Side-chain substitutions in a minibinder against a RepL domain protein

The target was a plasmid replication protein RepL domain-containing protein from Bacillales, or possibly one domain of it. Its binding site combined a pair of threonine-rich strands and their connecting loop with helical surfaces bearing both hydrophobic and charged side chains.

Target sequence: MYYISVDFHTMGDVIDGASFTKLYQVKAREIAEELTLSELGFLYKILPFFHYQTYYLCDNPDEENPEVIRHLNREELAERVGHDIQTVYELVNKLRNKGVVLTTTSGKTTNYLVHPDVMFRKEYEDEYTRVVRRMFEEHRIRQAKKFA

The starting binder, 93 residues long: RELILMLYLDDDLTDDEMEAISEEFFDSIAPYKGISDIEEQIALFAEEAEKLNRETGVDFLVFILYKNGRFFMIETENGKAEPRELTPDDDNQ

In silico complex, binder last:
Amino acid sequence: MYYISVDFHTMGDVIDGASFTKLYQVKAREIAEELTLSELGFLYKILPFFHYQTYYLCDNPDEENPEVIRHLNREELAERVGHDIQTVYELVNKLRNKGVVLTTTSGKTTNYLVHPDVMFRKEYEDEYTRVVRRMFEEHRIRQAKKFA
Amino acid sequence: RELILMLYLDDDLTDDEMEAISEEFFDSIAPYKGISDIEEQIALFAEEAEKLNRETGVDFLVFILYKNGRFFMIETENGKAEPRELTPDDDNQ
Repeated sequence: MYYISVDFHTMGDVIDGASFTKLYQVKAREIAEELTLSELGFLYKILPFFHYQTYYLCDNPDEENPEVIRHLNREELAERVGHDIQTVYELVNKLRNKGVVLTTTSGKTTNYLVHPDVMFRKEYEDEYTRVVRRMFEEHRIRQAKKFA
Repeated sequence: RELILMLYLDDDLTDDEMEAISEEFFDSIAPYKGISDIEEQIALFAEEAEKLNRETGVDFLVFILYKNGRFFMIETENGKAEPRELTPDDDNQ
């Protein structure tokens, strides 16, 4: 629950905080019903590497400066979660196909993003979270075209 | 940091292929990082994205978020790059 729970800091009374919490809990349950046990187990194993500000998988998830995040590539991720690289490749691909994770590049490295509905610990959605959601939406659109 | 720039490439590419394309794109736009006029900078990024799309045949998206909150997407396809600014209303699509 550490990375799944909604952060409740002093938002004030601008928006109903109880409603905000219910929305994320309902979404997480819906996602879990679509995943296999292997996929859920993998999600649990990557939680320690989730950077809540940027949604990247990284070695320094508590880092406040996003410019010094040590992102994990596929080989590093496999080492961290204790699985062989082929198993991680297959699980990442399954989760990408279900819109739970996404791959992106920033410069020379491939990085992994987690959907904000799956892992989220912010008081409210900022502009960067809008970018991440748009990337996932464009991914969903392109996948739908392939199936059509 | 003055902007965030992220690439989305199709799932059909290996990590090595994605990284090669991304490296070439980031290298091609490096001379334009100092441009202060956002519209001019986006147009130059789109020109480089168009060239890379023609060169590789790979379609990709570029997402650009500026510190002031302005958000752009450049879509490449068939040797063309189409930049557009995204607003909150566009996020509902």

All structures and binding outcomes described here were computed rather than measured. Each candidate was compared with the baseline, the best design up to that point.

At the start, the binder's first strand ran alongside target T104 and T105, and its first helix lay against target residues 105 to 110. Hydrophobic side chains from its sheet rested on the target helix bearing V131 and M135, while its aspartates paired with target R74, R96 and K146.

The first candidate combined M6V and L61I, and it scored below the baseline. In the binder's first strand, V6 kept methionine's contact with target M135 and added target T104. In the second strand, I61 lay against target E138 and R142 as leucine had. However, binder L7 lost a backbone hydrogen bond to target T104, and binder F63 and L65 each lost a contact. The two β-branched side chains may have shifted the sheet, but their effects could not be separated.

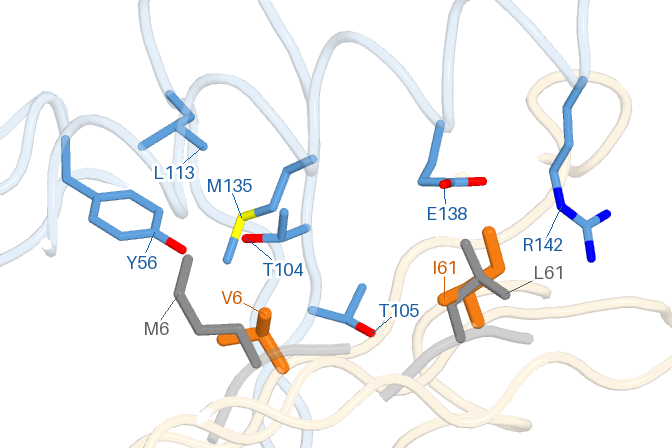
M6V and L61I near target T104, M135, E138 and R142, with old side chains in gray, new ones in orange and target residues in blue. Only one of the repeated predictions is pictured each time, with dashes for its possible hydrogen bonds; a bond that most other predictions lack is treated as absent in the text.

With M6S and D15S, predicted binding was reduced. Serine at position 6 only grazed target M135, against which methionine had packed. In the binder's first helix, S15 could not reproduce the salt bridge between aspartate and target R74. Giving up either the hydrophobic contact or the charge pair could have accounted for the decline.

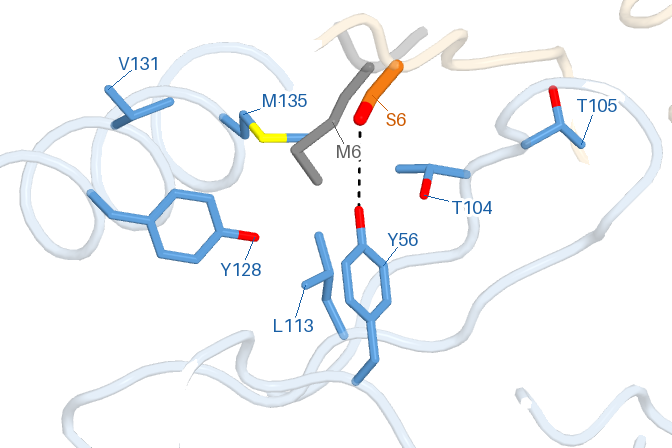
M6S, shown with target Y56, T105 and M135.

The pair G69Y and M73K, both in the binder's third strand, was strongly disfavored by the calculation. G69 had been at the fringe of target E127, and M73 had packed against target E138. No reliable binding arrangement emerged, so new contacts could not be assessed. Tyrosine may have been too bulky for a glycine position, or lysine may have disliked the arginines flanking target E138.

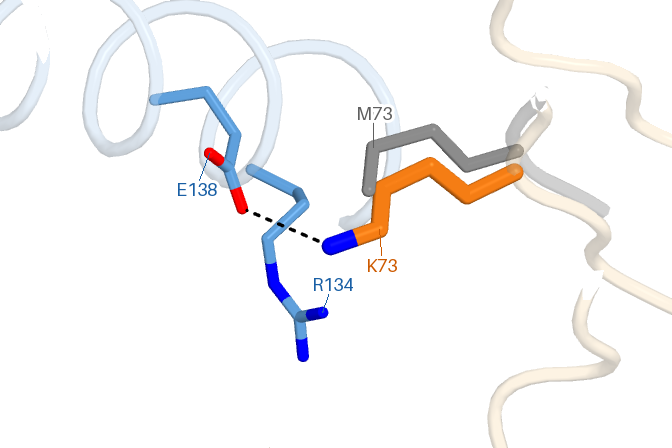
M73K beside target R134 and E138.

A candidate carrying D11Q and R84Q scored far below the baseline. In the loop after the binder's first strand, Q11 still touched target R96 but lacked aspartate's salt bridge, and neighboring D12 lost its pairing with target K146. In the fourth strand, Q84 removed a positive charge from beside target R134 but made no steady contact. Any relief of repulsion was apparently outweighed, perhaps by the lost charge pairs.

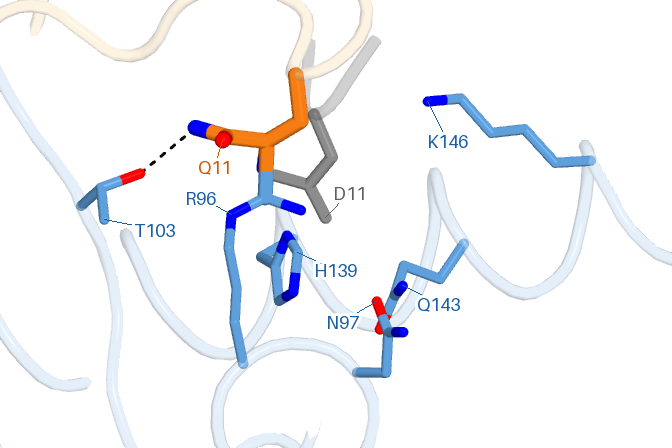
D11Q among target R96, N97 and K146.

Predicted binding was greatly reduced by E19D with P88N. In the binder's first helix, the shorter D19 preserved the hydrogen bonds to target T110 but no longer packed against T109 and T110, and binder E23 lost its salt bridge to target K108. In the C-terminal loop, N88 scarcely reached target R130, where proline had rested. Retaining charge and hydrogen bonds was evidently insufficient, possibly because both substitutions sacrificed packing.

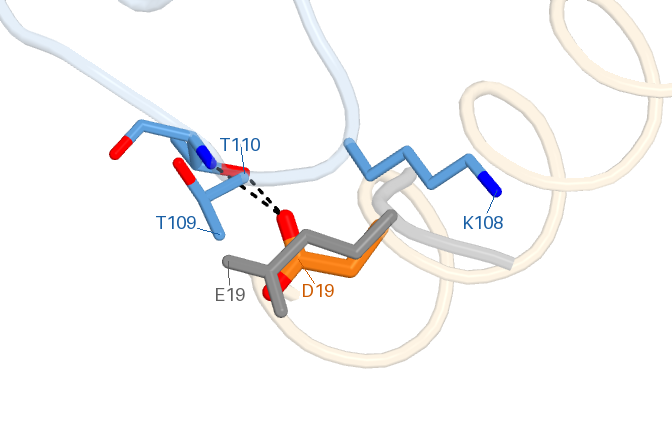
E19D alongside target K108, T109 and T110.

The calculation disfavored Y8F with P88D. Y8, in the binder's first strand, had packed against target L102, H139 and R142 and hydrogen-bonded to H139. Without the hydroxyl, F8 contacted target L102, T104 and M135 instead. D88 lost proline's contact with target R130, despite its complementary charge. Either the displaced ring or the missing proline could have been responsible.

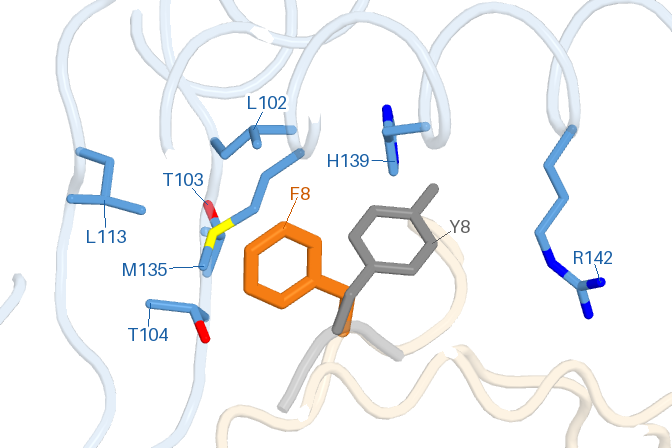
Y8F with target L102, T104, M135, H139 and R142.

Next came M6N with L65N, which scored below the baseline. N6 stayed against target M135 and gained a hydrogen bond to target Y56. In the binder's second strand, however, N65 only brushed target V131, whereas leucine had covered E127, Y128 and V131. Amides are costly to remove from water, and one new hydrogen bond probably did not repay the loss of hydrophobic packing.

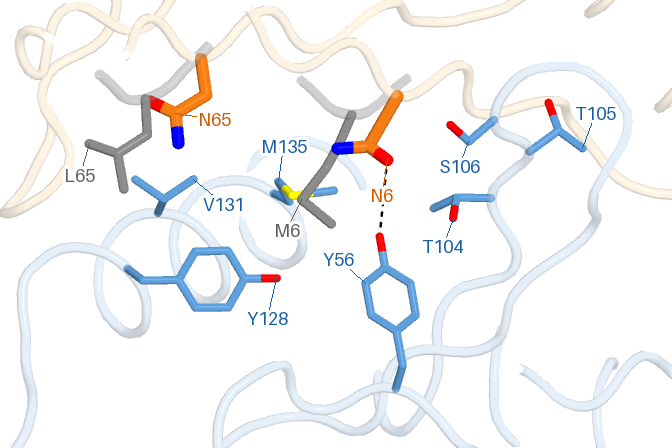
M6N and L65N near target Y56, Y128, V131 and M135.

For M6Y with T87W, predicted binding was reduced. Y6 retained the contact with target M135 and both packed against and hydrogen-bonded to target Y56. In the binder's C-terminal loop, W87 spread across target R130, V131 and R134, where threonine had hardly touched R130. Meanwhile, binder I4 and L7 lost contacts with target Y128 and T104, respectively. The large rings may have gained their local contacts at the expense of the overall fit.

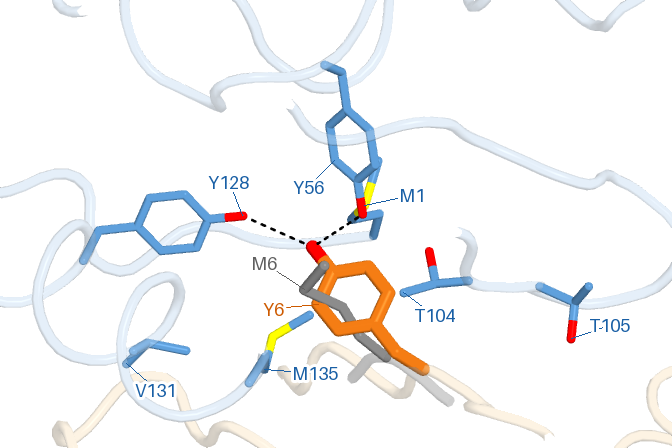
M6Y with target Y56, V131 and M135.

The candidate containing F26V and D90E was disfavored by the calculation. F26, in the binder's first helix, had lain against target S106 and G107, while the smaller valine barely reached G107. E90, in the C-terminal loop, added only a glancing contact with target R134 where aspartate had made no steady one. Glycine leaves its backbone accessible to a flat ring, so losing that cover was a plausible cause.

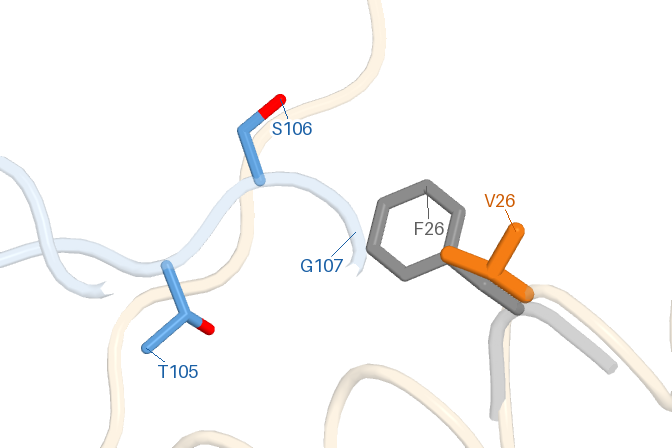
F26V opposite target T105, S106 and G107.

Together, M73Q and R84D scored far below the baseline. They replaced the methionine resting on target E138 and reversed the charge beside target R134. Although the reversal might have removed a repulsion, it also brought an acid near target E138. No dependable pose was obtained to test this. Both replacements of M73 had now accompanied large declines, suggesting a role for methionine without isolating it.

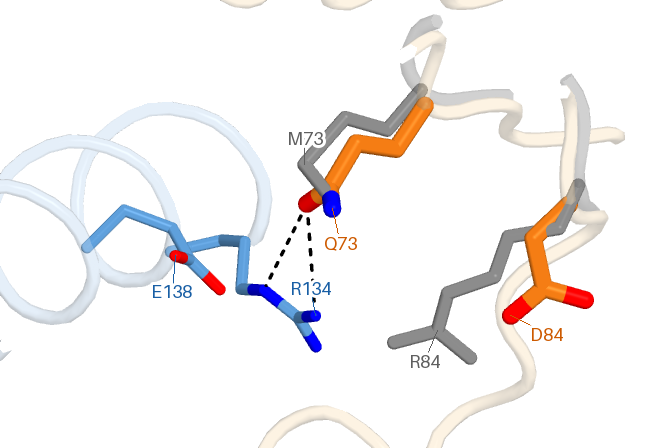
M73Q and R84D near target R134 and E138.

D10N with L61E greatly reduced predicted binding. The former removed the loop charge that had paired with target K146. The latter put a carboxylate where leucine had packed against target E138 and R142. The complex could not be modelled with confidence, so burial of that charge near another glutamate remained only a possible explanation.

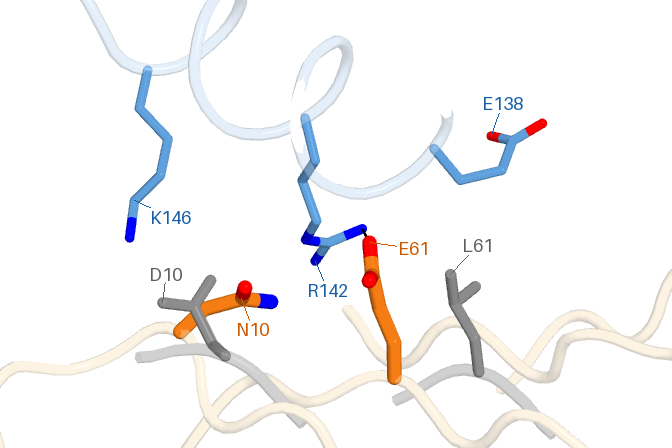
L61E and D10N with target E138, R142 and K146.

The combination of L9F and I64V scored above the baseline. At the end of the binder's first strand, L9 had skimmed target T105, whereas F9 made a backbone hydrogen bond to target R96. Position 64, in the second strand, had no steady target contact before or after. Binder L5 gained a backbone hydrogen bond to target S106, and binder M6 and D15 gained packing. These changes suggested an indirect adjustment of the sheet.

Notably, this candidate lost the binder I4 contact with target Y128, the L7 bond to target T104 and the D12 pairing with target K146. Those losses alone therefore could not explain the earlier declines. Both substitutions entered the baseline.

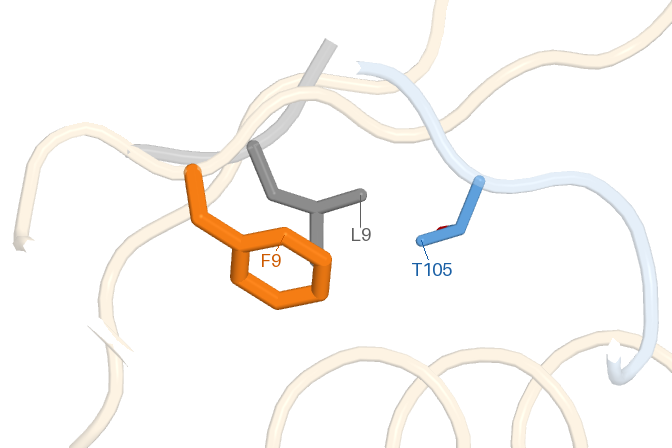
L9F beside target T105.

Predicted binding was improved by I4F with M6V. I4 had no steady target contact in this baseline, but F4 reached target M135. V6 kept target T104 while giving up methionine's contact with M135. The two first-strand neighbors seemed to divide the work, with the ring covering the surface that valine left. M6V had earlier been disfavored alongside L61I, so its value probably depended on its surroundings. Both substitutions were carried forward.

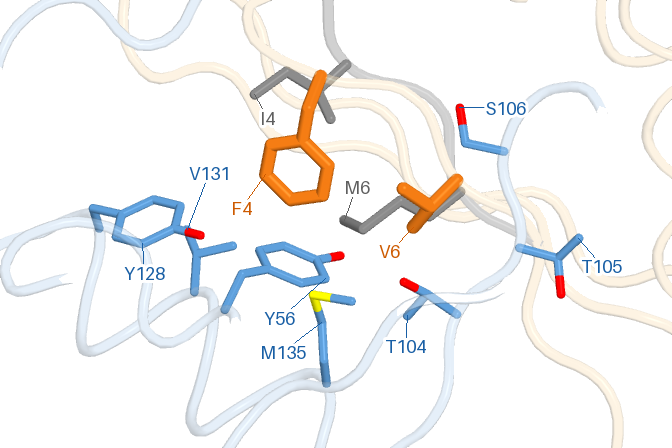
M6V and I4F with target T104, Y128 and M135.

The calculation favored Y8V with T87Q. V8 still packed against target L102 and H139, although tyrosine's hydrogen bond and its contact with target R142 were gone. Q87 formed a backbone hydrogen bond to target R134, which threonine had only grazed. Binder D11, M18 and F71 gained contacts with target R96, T103 and M135, respectively. A smaller residue at position 8 may have allowed a closer fit, and the tyrosine hydrogen bond was dispensable in this setting. This candidate became the baseline.

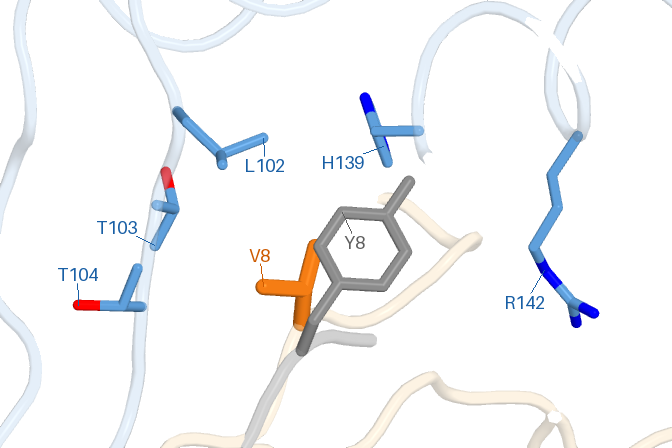
Y8V near target L102, H139 and R142.

With D12P and D89E, predicted binding was essentially unchanged. In the binder's acidic loop, P12 exchanged a salt bridge to target R96 for a backbone hydrogen bond to target Y89. In the C-terminal loop, E89 kept its backbone bond to target R130 and its packing on R134 but lost R133. Gains and losses may have balanced, and the baseline was retained.

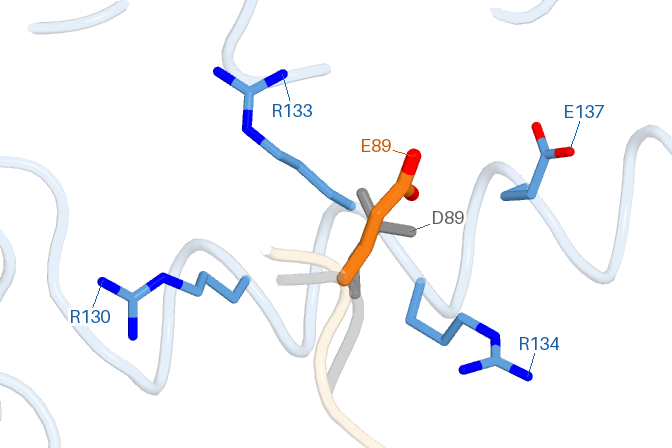
D89E among target R130, R133 and R134.

The candidate with V6M and P88S scored below the baseline. Restored M6 reached target Y56, L113 and M135 in addition to valine's partner, T104, but binder F4 lost its packing on target Y128 and M135. S88 made no steady contact, whereas proline had rested on target E127, R130 and V131. Competition between positions 4 and 6, loss of the proline, or both could explain the result. Neither substitution was kept.

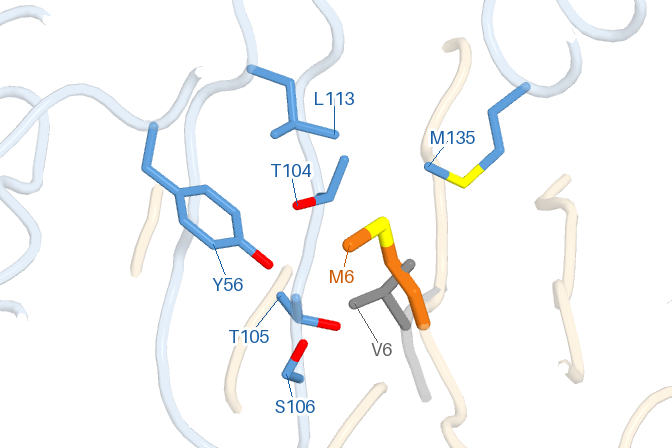
V6M with target Y56, T104, L113 and M135.

The best design was thus the baseline carrying I4F, M6V, Y8V, L9F, I64V and T87Q. It scored far above the starting design, and its interface was predicted with confidence.

Final sequence: RELFLVLVFDDDLTDDEMEAISEEFFDSIAPYKGISDIEEQIALFAEEAEKLNRETGVDFLVFVLYKNGRFFMIETENGKAEPRELQPDDDNQ

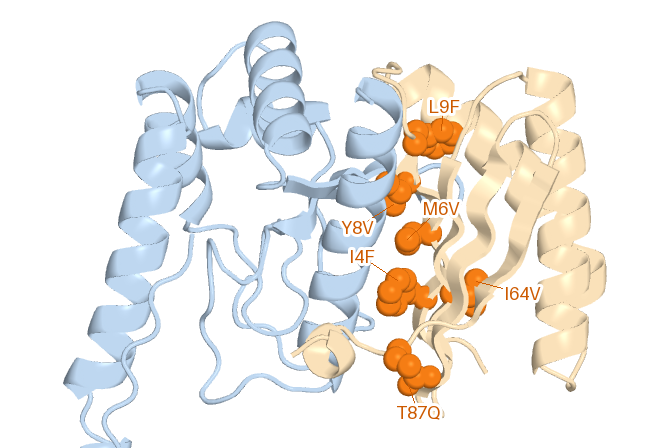
The whole final complex, with the target in pale blue, the binder in pale orange and side chains that differ from the start as orange spheres.

Because substitutions came in pairs, the lessons for individual positions remained inferences. The predictions favored a first strand held against target T105 and S106 by backbone hydrogen bonds, with an aromatic residue at binder position 4 covering target Y128 and M135. Alongside that ring, they favored compact valines at position 6, against target T104, and position 8, against target L102 and H139. They also favored keeping hydrophobic L61, F63, L65, F71 and M73 over the target helix from V131 to R142, with binder P88 against target R130 and V131.

Around this core, the predictions favored acids at binder positions 10, 11 and 15, facing target R142, K146, R96 and R74, while position 12 appeared more tolerant. The binder's first helix was best left with the full reach of glutamate at 19 for target T109 and T110, and a ring at 26 for target S106 and G107. The changes to avoid, according to the calculations, were polar replacements in the hydrophobic face, removal of P88, shortening of those helix side chains, and added bulk that gained contacts while displacing its neighbors.